# An antibody Fv against a bacterial short subunit dehydrogenase

The target was a bacterial short subunit dehydrogenase, possibly just one domain of it.

Target sequence: MPTIAIVGAGPRLGLSIAKVFGRNGFSVALVARTQDKLDRLAVELGESGIDAAGFAADIMDRPPLIAAFTGIKERFGTIDVLEFSPAPHNPVPGITMTGPPPPPPSAPGC

Starting antibody Fv: VH: QVQLVQSGAEVKKPGASVKVSCKASGYGVERLSIHWVRQAPGQGLEWMGRISLGDGETKYAPRLQDRVTMTRDTSTSTVYMELSSLRSEDTAVYYCASEMTIGYYWGQGTTVTVSS VL: DVVMTQSPLSLPVTLGQPASISCKSSQSLSKYLAKLLLNWFQQRPGQSPRRLIYQASYRTPGVPDRFSGSGSGTDFTLKISRVEAEDVGVYYCLQLVNGLRLFGQGTRLEIK

Modelled complex:
């Protein structure tokens, strides 16, 4: 199963990206500062049949952020797509591909 | 929302094999990773391995890797755990489970008894 | 081989009193990674297990707040602030390590 990690995940753009990838067969890892908020997003994604989990880390604090990526790999096996979602005050959306060949965004059953 | 339903109890002789099924139902189950966990009478939980319903990829506990095989049937969203060369210490309740961030979905358990 | 070791293995507790269960990993992970991958399960008599705590300290929805988890690195603790009759059962820690899921031996909690 391909996995997307969304760094800076929020209830608007981050959740929308998560839904698009999740409907196309990706597992979804959410990274942001507040675990409770990530869990609410993961529950909403799970209600849509998407395997999702939150990994709290501050993107400005490198050791916890590195641990979050390793934890994502232990939970889901891989990180195939990395999305950097914008910060609340001055968001600049971006997508970064990680690992070898990016899987297609379509679900395995498409 | 997800439900896991397992096959019925089994009685086997030493040296035989057993194959336990776990059928997943509900929304989005075709992508689940299904874990197998067993519990011998009066003993603790032992993780046996996992299989992905999505791509069939497996990971087995090193202690069991030479005797356990997990397979899937995507058309029925069913996984199978087969344990070979059975011994009396393999007598246990066998659970399937699906890992989620907020919780686990667990099957009802399948009792396997190995006796001469 | 990585081993998760629980203590005590048997825990008789007076109703209404606190309980504490320890889980120690034989593998040293970074304090951040170990917390992300540590879970606690409860198995009531005759039931399938259920997860109480994930990422060392977060309660699964519906778990009473008398349950709390703490720890980092190799040492983790599950606490019950006031034991109730419904808390009887066996408690397991679980750590994800190198693609494996490793249970502790379990701690049997009983009302004395």
């Amino acid at each position: 199963m391909p996995t997307i990690a969304i760094v800076g995940a929020g209830p608007r753009l981050g959740l929308s990206i998560a839904k698009v990838f999740g409907r196309n067969g990706f597992s979804v890892a959410l990274v942001a500062r507040t675990q409770d908020k990530l869990d609410r997003l993961a529950v909403e994604l799970g209600e849509s049949g998407i395997d999702a989990a939150g990994f709290a880390a501050d993107i400005m604090d490198r050791p916890p952020l590195i641990a979050a990526f390793t934890g994502i790999k232990e939970r889901f096996g891989t990180i195939d797509v990395l999305e950097f979602s914008p910060a609340p005050h001055n968001p600049v959306p971006g997508i970064t591909m990680t690992g070898p060949p990016p899987p297609p965004p379509s679900a395995p059953g498409c | 929302q997800v439900q896991l339903v397992q096959s019925g109890a089994e009685v086997k002789k030493p040296g035989a094999s057993v194959k336990v099924s776990c059928k997943a139902s509900g929304y989005g189950v075709e992508r689940l990773s299904i874990h197998w966990v067993r519990q011998a009478p009066g003993q603790g939980l032992e993780w046996m391995g996992r299989i992905s319903l999505g791509d069939g990829e497996t990971k087995y506990a090193p202690r069991l890797q030479d005797r356990v095989t997990m397979t899937r049937d995507t058309s029925t969203s069913t996984v199978y755990m087969e344990l070979s060369s059975l011994r009396s210490e393999d007598t246990a309740v066998y659970y399937c489970a699906s890992e989620m961030t907020i919780g686990y979905y667990w099957g009802q358990g399948t009792t396997v008894t190995v006796s001469s | 081989d990585v081993v998760m070791t629980q203590s005590p293995l048997s825990l008789p507790v007076t109703l209404g009193q606190p309980a504490s269960i320890s889980c120690k990993s034989s593998q040293s992970l970074s304090k951040y990674l170990a917390k992300l991958l540590l879970n606690w399960f409860q198995q009531r008599p005759g039931q399938s297990p259920r997860r109480l705590i994930y990422q060392a300290s977060y309660r699964t929805p519906g778990v009473p707040d008398r349950f709390s988890g703490s720890g980092s690195g190799t040492d983790f603790t599950l606490k019950i602030s006031r034991v109730e009759a419904e808390d009887v059962g066996v408690y397991y820690c679980l750590q994800l390590v190198n693609g494996l899921r490793l249970f502790g031996q379990g701690t049997r909690l009983e009302i004395k």

Numbering runs sequentially along each chain. Every structure and binding outcome here came from prediction, and none from measurement.

The starting Fv lay across two target helices and a neighbouring strand. In CDR-H3, heavy-chain E99 formed a salt bridge with target R75, and heavy-chain I102 rested on target D39 and V43. Heavy-chain R31 and D55 met the target's N-terminus. Light-chain Y32, L33, L36 and L37 of CDR-L1 lined the target helix from P63 to E74, while the CDR-L3 backbone hydrogen-bonded to target E74. Light-chain Y54 and Y58 reached target D39 and Q35, respectively.

Each variant was made from, and compared with, the incumbent, the best design so far.

## Light-chain L33K/L37Y/V97P

This variant's predicted affinity was far below the incumbent's. Light-chain L33 and L37 had rested on target T70 and E74, and light-chain V97 had grazed E74. No reliable pose emerged, leaving the added charge, the bulkier ring and the backbone-constraining proline all as possible causes.

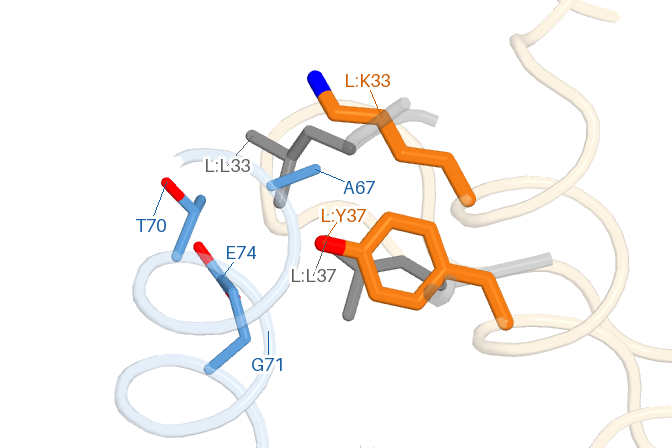
Light-chain L37Y and L33K near target A67, T70, G71 and E74, with old side chains gray, new ones orange and target residues blue. Here and below, any dashes link polar atoms that lie close in one sampled model; some don't hold up in repeat predictions, and the text doesn't count them.

## Heavy-chain M100F, light-chain Y58R

Predicted binding improved over the incumbent. Heavy-chain M100 had only brushed target D51 and R75, whereas phenylalanine lay against I50 and D51. Light-chain R58 kept the contact with target Q35 and added salt bridges to D36 and D39, though heavy-chain I102 lost touch with D39. Fuller packing or charge pairing could explain the gain, and both mutations were carried forward.

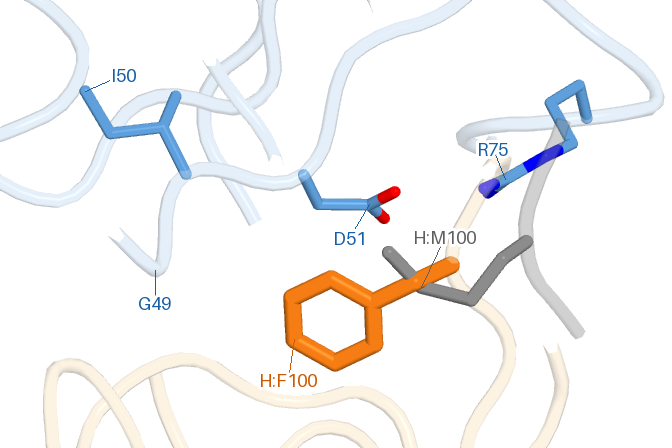
Heavy-chain M100F beside target G49, I50, D51 and R75.

## Heavy-chain R31E, light-chain Y32R

The computed verdict was a large loss. Heavy-chain R31 had lain against target P2 and G25, and light-chain Y32 against P63 and P64. The variant could not be placed with confidence. Aromatic rings stack well on prolines, so losing the tyrosine may have mattered, as may the charge reversal.

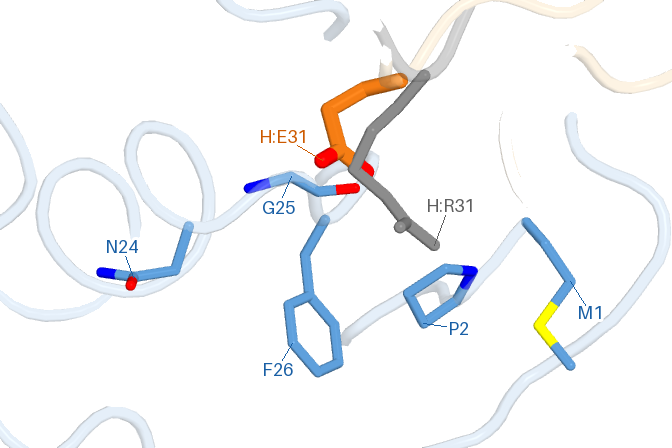
Heavy-chain R31E near target M1, P2 and G25, with the variant laid onto the incumbent's pose.

## Heavy-chain E99Q, light-chain Y54K/V97S

The model indicated a much weaker interface. Heavy-chain E99 had paired with target R75, light-chain Y54 had hydrogen-bonded to target D39, and light-chain V97 had been peripheral. Neutral glutamine cannot form a salt bridge, a plausible cost, but without a dependable pose the cause stayed open.

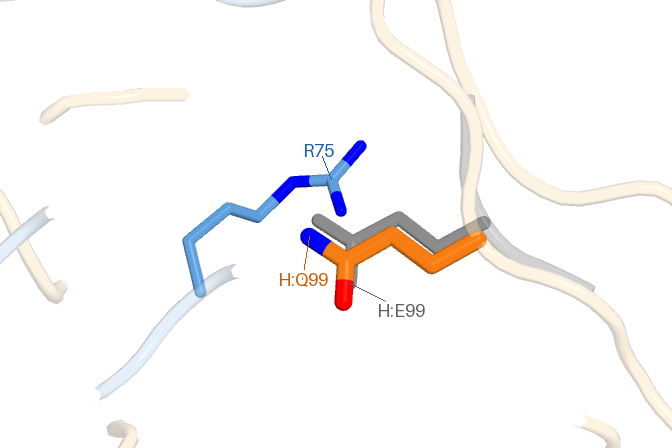
Heavy-chain E99Q and target R75, with the variant superposed on the incumbent's pose.

## Light-chain L37F/G99S

Affinity appeared far lower than the incumbent's in the prediction, and no credible pose was found. Both original residues had engaged target E74, light-chain L37 by packing and light-chain G99 through its backbone. Larger side chains may have crowded this spot, or the loop may have needed glycine's flexibility.

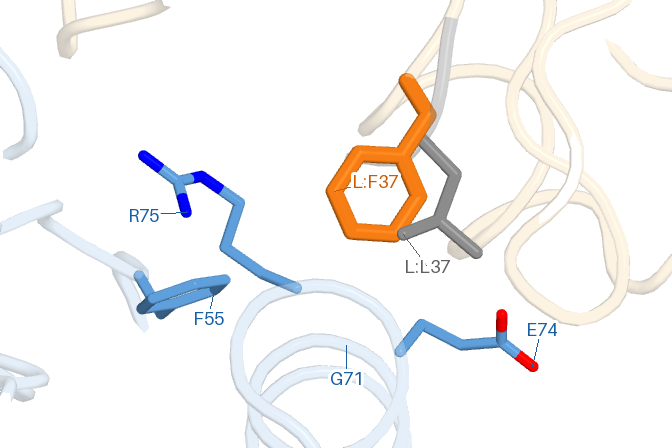
Light-chain L37F among target F55, G71, E74 and R75.

## Heavy-chain T101I, light-chain L37N/G99W

Modelled binding deteriorated sharply. Heavy-chain I101 still touched target A42 and reached A53, but lacked the hydroxyl with which threonine had bonded to the A52 backbone. Light-chain N37 and W99 only skimmed target E74, and light-chain R101 lost its bond to that residue's backbone. Heavy-chain F100 also left target D51. The loss probably reflected this loosening at several points.

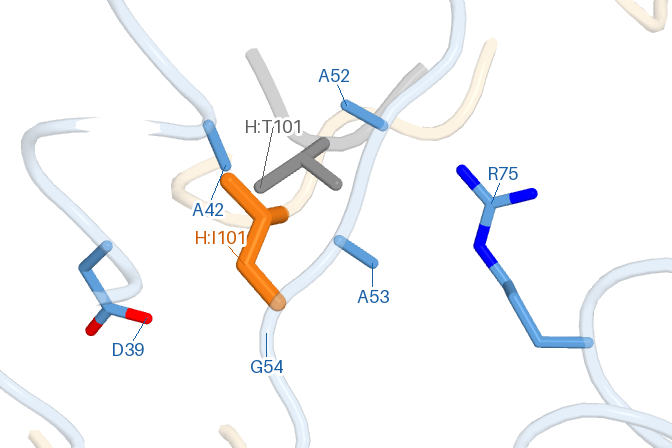
Heavy-chain T101I near target A42, A52 and A53.

## Heavy-chain T101Y, light-chain Y32L

The prediction for this pair was a loss. Heavy-chain Y101 gave up threonine's contacts with target A42 and A52, lying instead on V43 and G46 with a backbone bond to D51. Light-chain L32 covered target P64 but no longer P63. A new contact between heavy-chain F100 and target G49 evidently did not compensate.

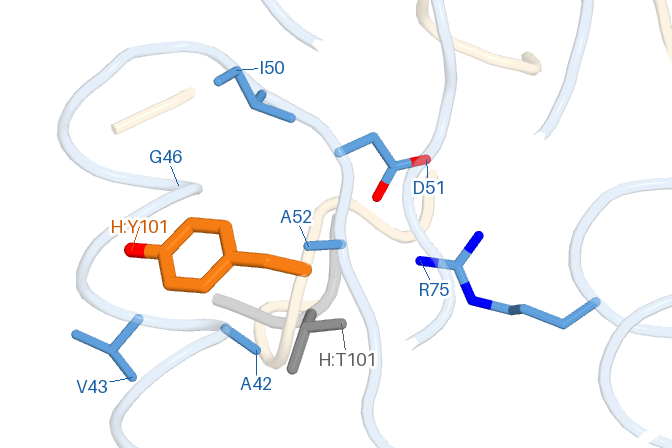
Heavy-chain T101Y near target A42, V43, G46, D51 and A52.

## Heavy-chain T101W, light-chain R58K

According to the model, the interface weakened. Heavy-chain W101 shifted to target V43 and G46 as tyrosine had, suggesting that a ring could not fit the threonine's niche. Light-chain K58 hydrogen-bonded to target Q35 but made neither of arginine's salt bridges, and light-chain Y54 lost its bond to target D39.

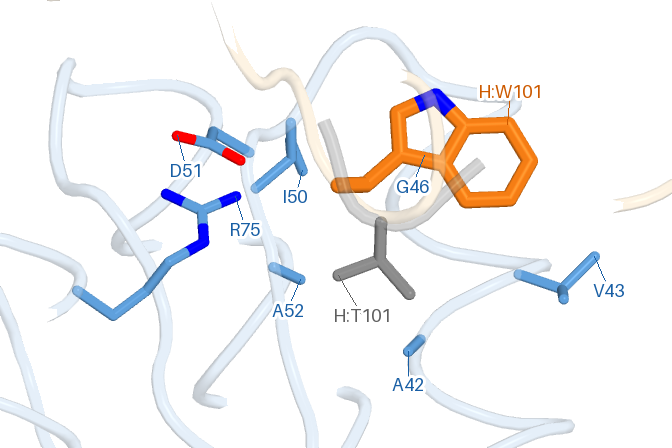
Heavy-chain T101W near target A42, V43, G46, D51 and A52.

## Heavy-chain R31E, light-chain L33S/V97T

Expected affinity fell well below the incumbent's, with no trustworthy pose. Heavy-chain R31 had covered target P2 and G25, and light-chain L33 target T70, while light-chain V97 had contributed little contact. Glutamate at heavy-chain 31 had now accompanied two large losses, but serine's smaller packing surface was another suspect.

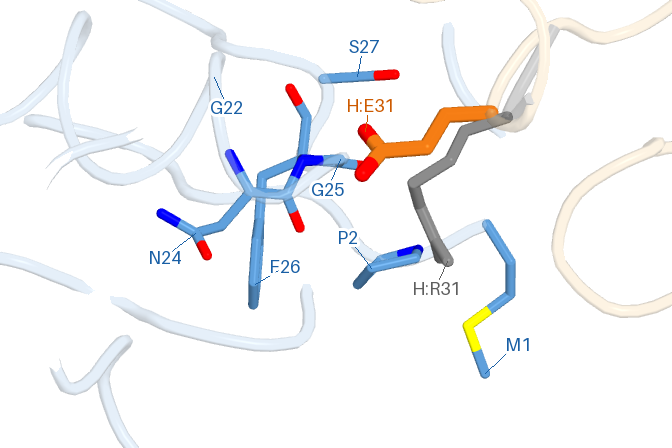
Heavy-chain R31E near target M1, P2 and G25, with the variant overlaid on the incumbent's pose.

## Heavy-chain E99R, light-chain L33N

Computed binding dropped steeply, and the pose was unresolved. Arginine replaced the heavy-chain glutamate that had paired with target R75, so repulsion was a reasonable inference. The light-chain mutation also put a polar amide where leucine had lain on target T70.

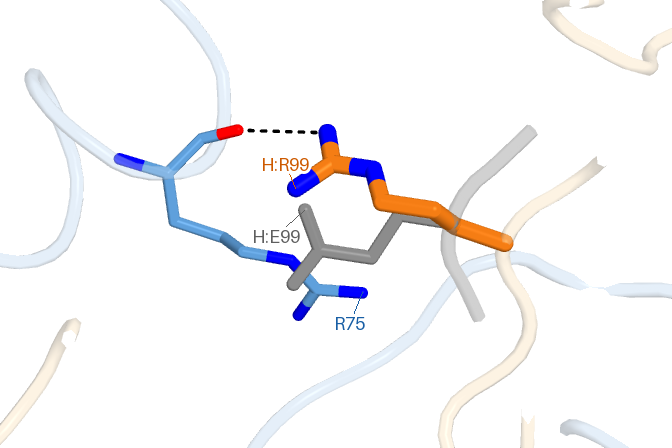
Heavy-chain E99R and target R75.

## Heavy-chain I102M

This single mutation was predicted to be a gain and was carried forward. Methionine lay on target V43 and G46 just as isoleucine had, while light-chain L96 lost contact with target E74. The contacts did not explain the improvement.

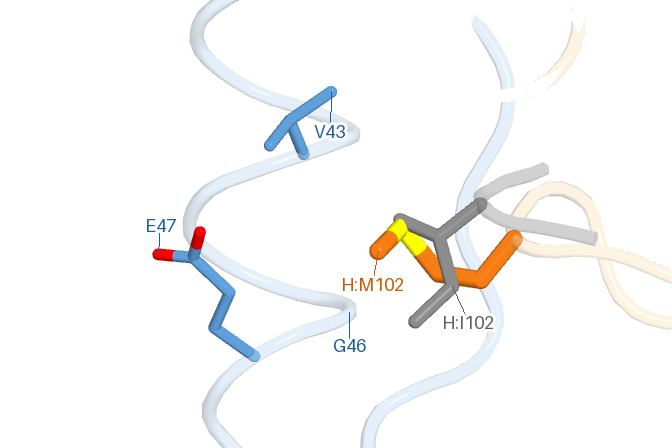
Heavy-chain I102M beside target V43, G46 and E47.

## Heavy-chain T101E, light-chain Y32W

The model pointed to a greatly weakened interface and gave no firm pose. In the incumbent, heavy-chain T101 hydrogen-bonded to target D51, A52 and R75, and light-chain Y32 covered target P63, P64 and A67. Glutamate may have been too long, or repelled by D51, and tryptophan may have been too broad for the helix surface.

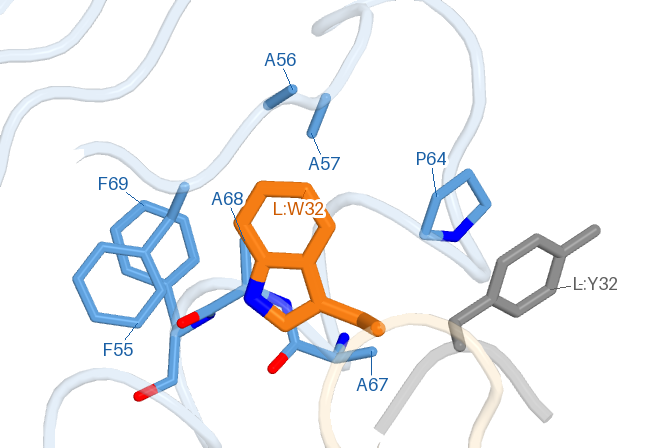
Light-chain Y32W near target F55, P64 and A67, with the variant laid onto the incumbent's pose.

## Heavy-chain R31M, light-chain L37Y

Predicted affinity was much lower than the incumbent's, and the Fv bound differently in the model. Heavy-chain R31 had hydrogen-bonded to the backbone of target M1 and N24, but methionine merely grazed E44. Light-chain 37 moved from target G71 and E74 to V43. These contacts reflected the relocation without revealing which mutation caused it.

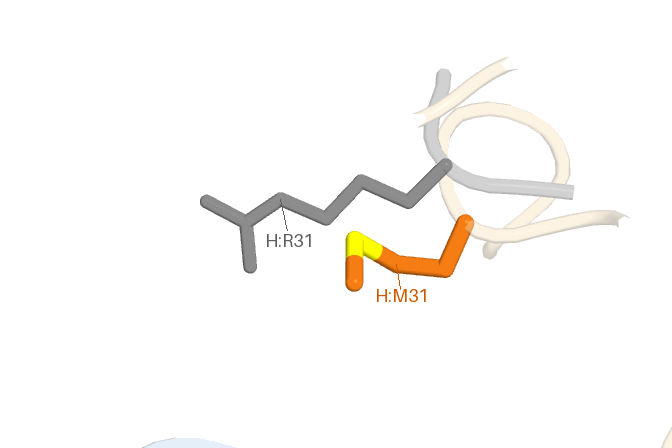
Heavy-chain R31M, with the old binder laid onto the new pose and no target residue close enough to draw.

## Heavy-chain R31N, light-chain L36Y

Modelled binding improved on the incumbent. Light-chain Y36 kept leucine's contacts with target F55 and A67, extended to A68 and G71, and hydrogen-bonded to the A56 backbone. Small target side chains probably left room for the ring, which took over G71 from light-chain L37. Heavy-chain N31 lost arginine's hydrogen bonds but still touched target M1, and CDR-H3 gained contacts with target G46, G49 and I50. Tyrosine was the likelier contributor, though untested alone, and both mutations were kept.

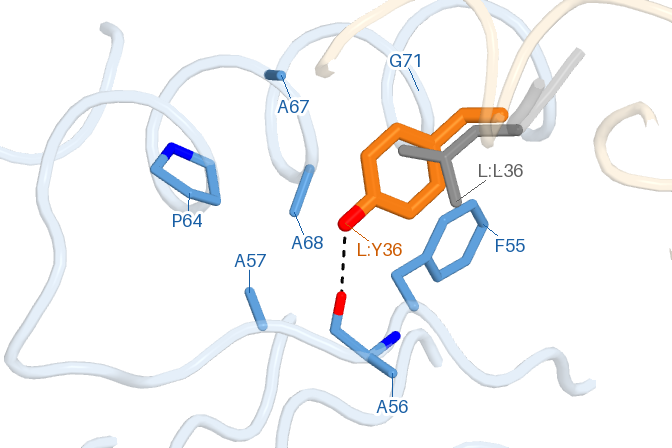
Light-chain L36Y among target F55, A56, A67, A68 and G71.

## Heavy-chain T101S/M102I, light-chain R58Y

The computed outcome was a gain, and all three mutations were retained. Heavy-chain S101 kept its backbone bonds to target D51 and R75, but exchanged threonine's packing and bonds to the I50 and A52 backbone for a bond to the A42 backbone. The other two mutations restored starting residues. Heavy-chain I102 touched target D39 and V43, where methionine had by then touched only D39. Light-chain Y58 stayed on target Q35 without arginine's salt bridges, which were therefore dispensable here. Serine may have let the loop seat better, but its effect was not isolated.

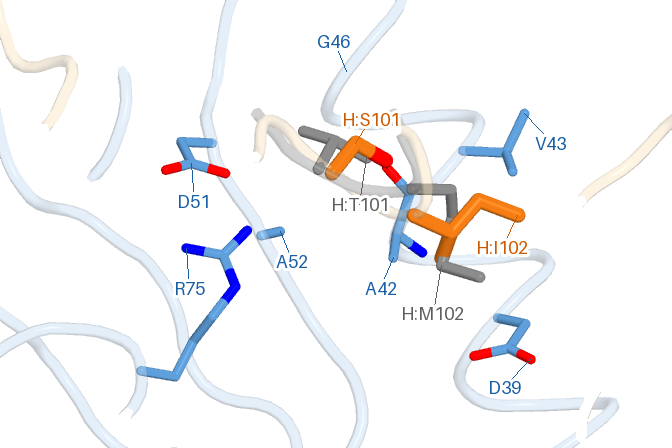
Heavy-chain T101S and M102I near target D39, A42, V43, D51 and R75.

## Heavy-chain F100Y/S101E/I102L

The model suggested a far weaker interface, with no convincing pose. Heavy-chain F100 had covered target G46 and G49 through D51, while the next two residues had engaged target A42 and the D39/V43 surface. Glutamate again replaced a small hydroxyl residue near acidic D51, a plausible liability, although the other mutations could have contributed.

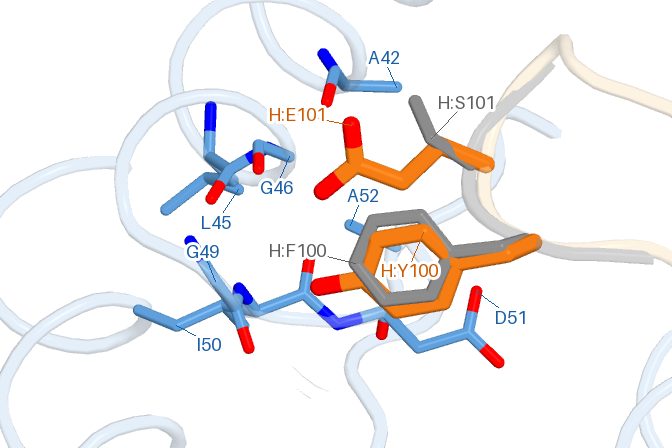
Heavy-chain F100Y and S101E near target A42, G46, I50 and D51, with the variant laid onto the incumbent's pose.

## What the target asks of a binder

The best design was the one produced by heavy-chain T101S/M102I with light-chain R58Y: VH: QVQLVQSGAEVKKPGASVKVSCKASGYGVENLSIHWVRQAPGQGLEWMGRISLGDGETKYAPRLQDRVTMTRDTSTSTVYMELSSLRSEDTAVYYCASEFSIGYYWGQGTTVTVSS VL: DVVMTQSPLSLPVTLGQPASISCKSSQSLSKYLAKYLLNWFQQRPGQSPRRLIYQASYRTPGVPDRFSGSGSGTDFTLKISRVEAEDVGVYYCLQLVNGLRLFGQGTRLEIK

It differed from the start by heavy-chain R31N/M100F/T101S and light-chain L36Y. Its predicted binding was far better, and its interface was modelled with confidence.

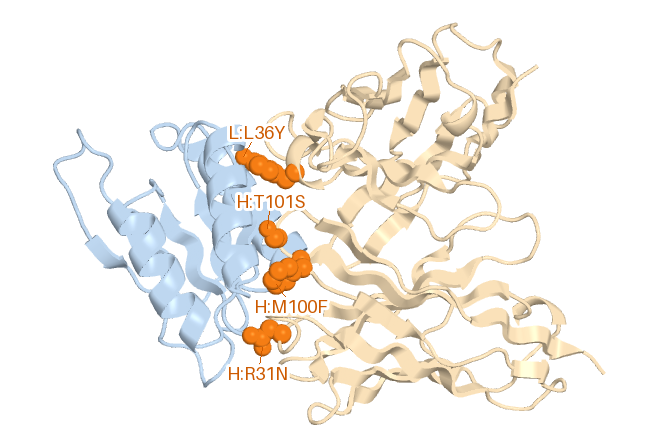
The final complex, with the target pale blue, the binder pale orange and side chains that differ from the start as orange spheres.

In CDR-H3, the predictions favored glutamate at heavy-chain 99 opposite target R75, phenylalanine at 100 over the target's G49–D51 loop, a small hydroxyl residue at 101 near target A42, and isoleucine or methionine at 102 by target D39 and V43. Heavy-chain 31 accepted asparagine or arginine beside the target's N-terminus.

On the light chain, they favored tyrosine at 32 on the target's prolines, tyrosine at 36 reaching the target A56 backbone, leucines at 33 and 37 along the helix, and glycine at 99 beside target E74. Light-chain Y54 supplied a hydrogen bond to target D39, and position 58 accepted tyrosine or arginine.

The predictions argued against bulky or acidic residues at heavy-chain 101, losing the acid at heavy-chain 99, glutamate at heavy-chain 31, and replacing light-chain Y32, L33, L37 or G99. Each was tried only alongside other mutations, so these cautions rest on recurring patterns.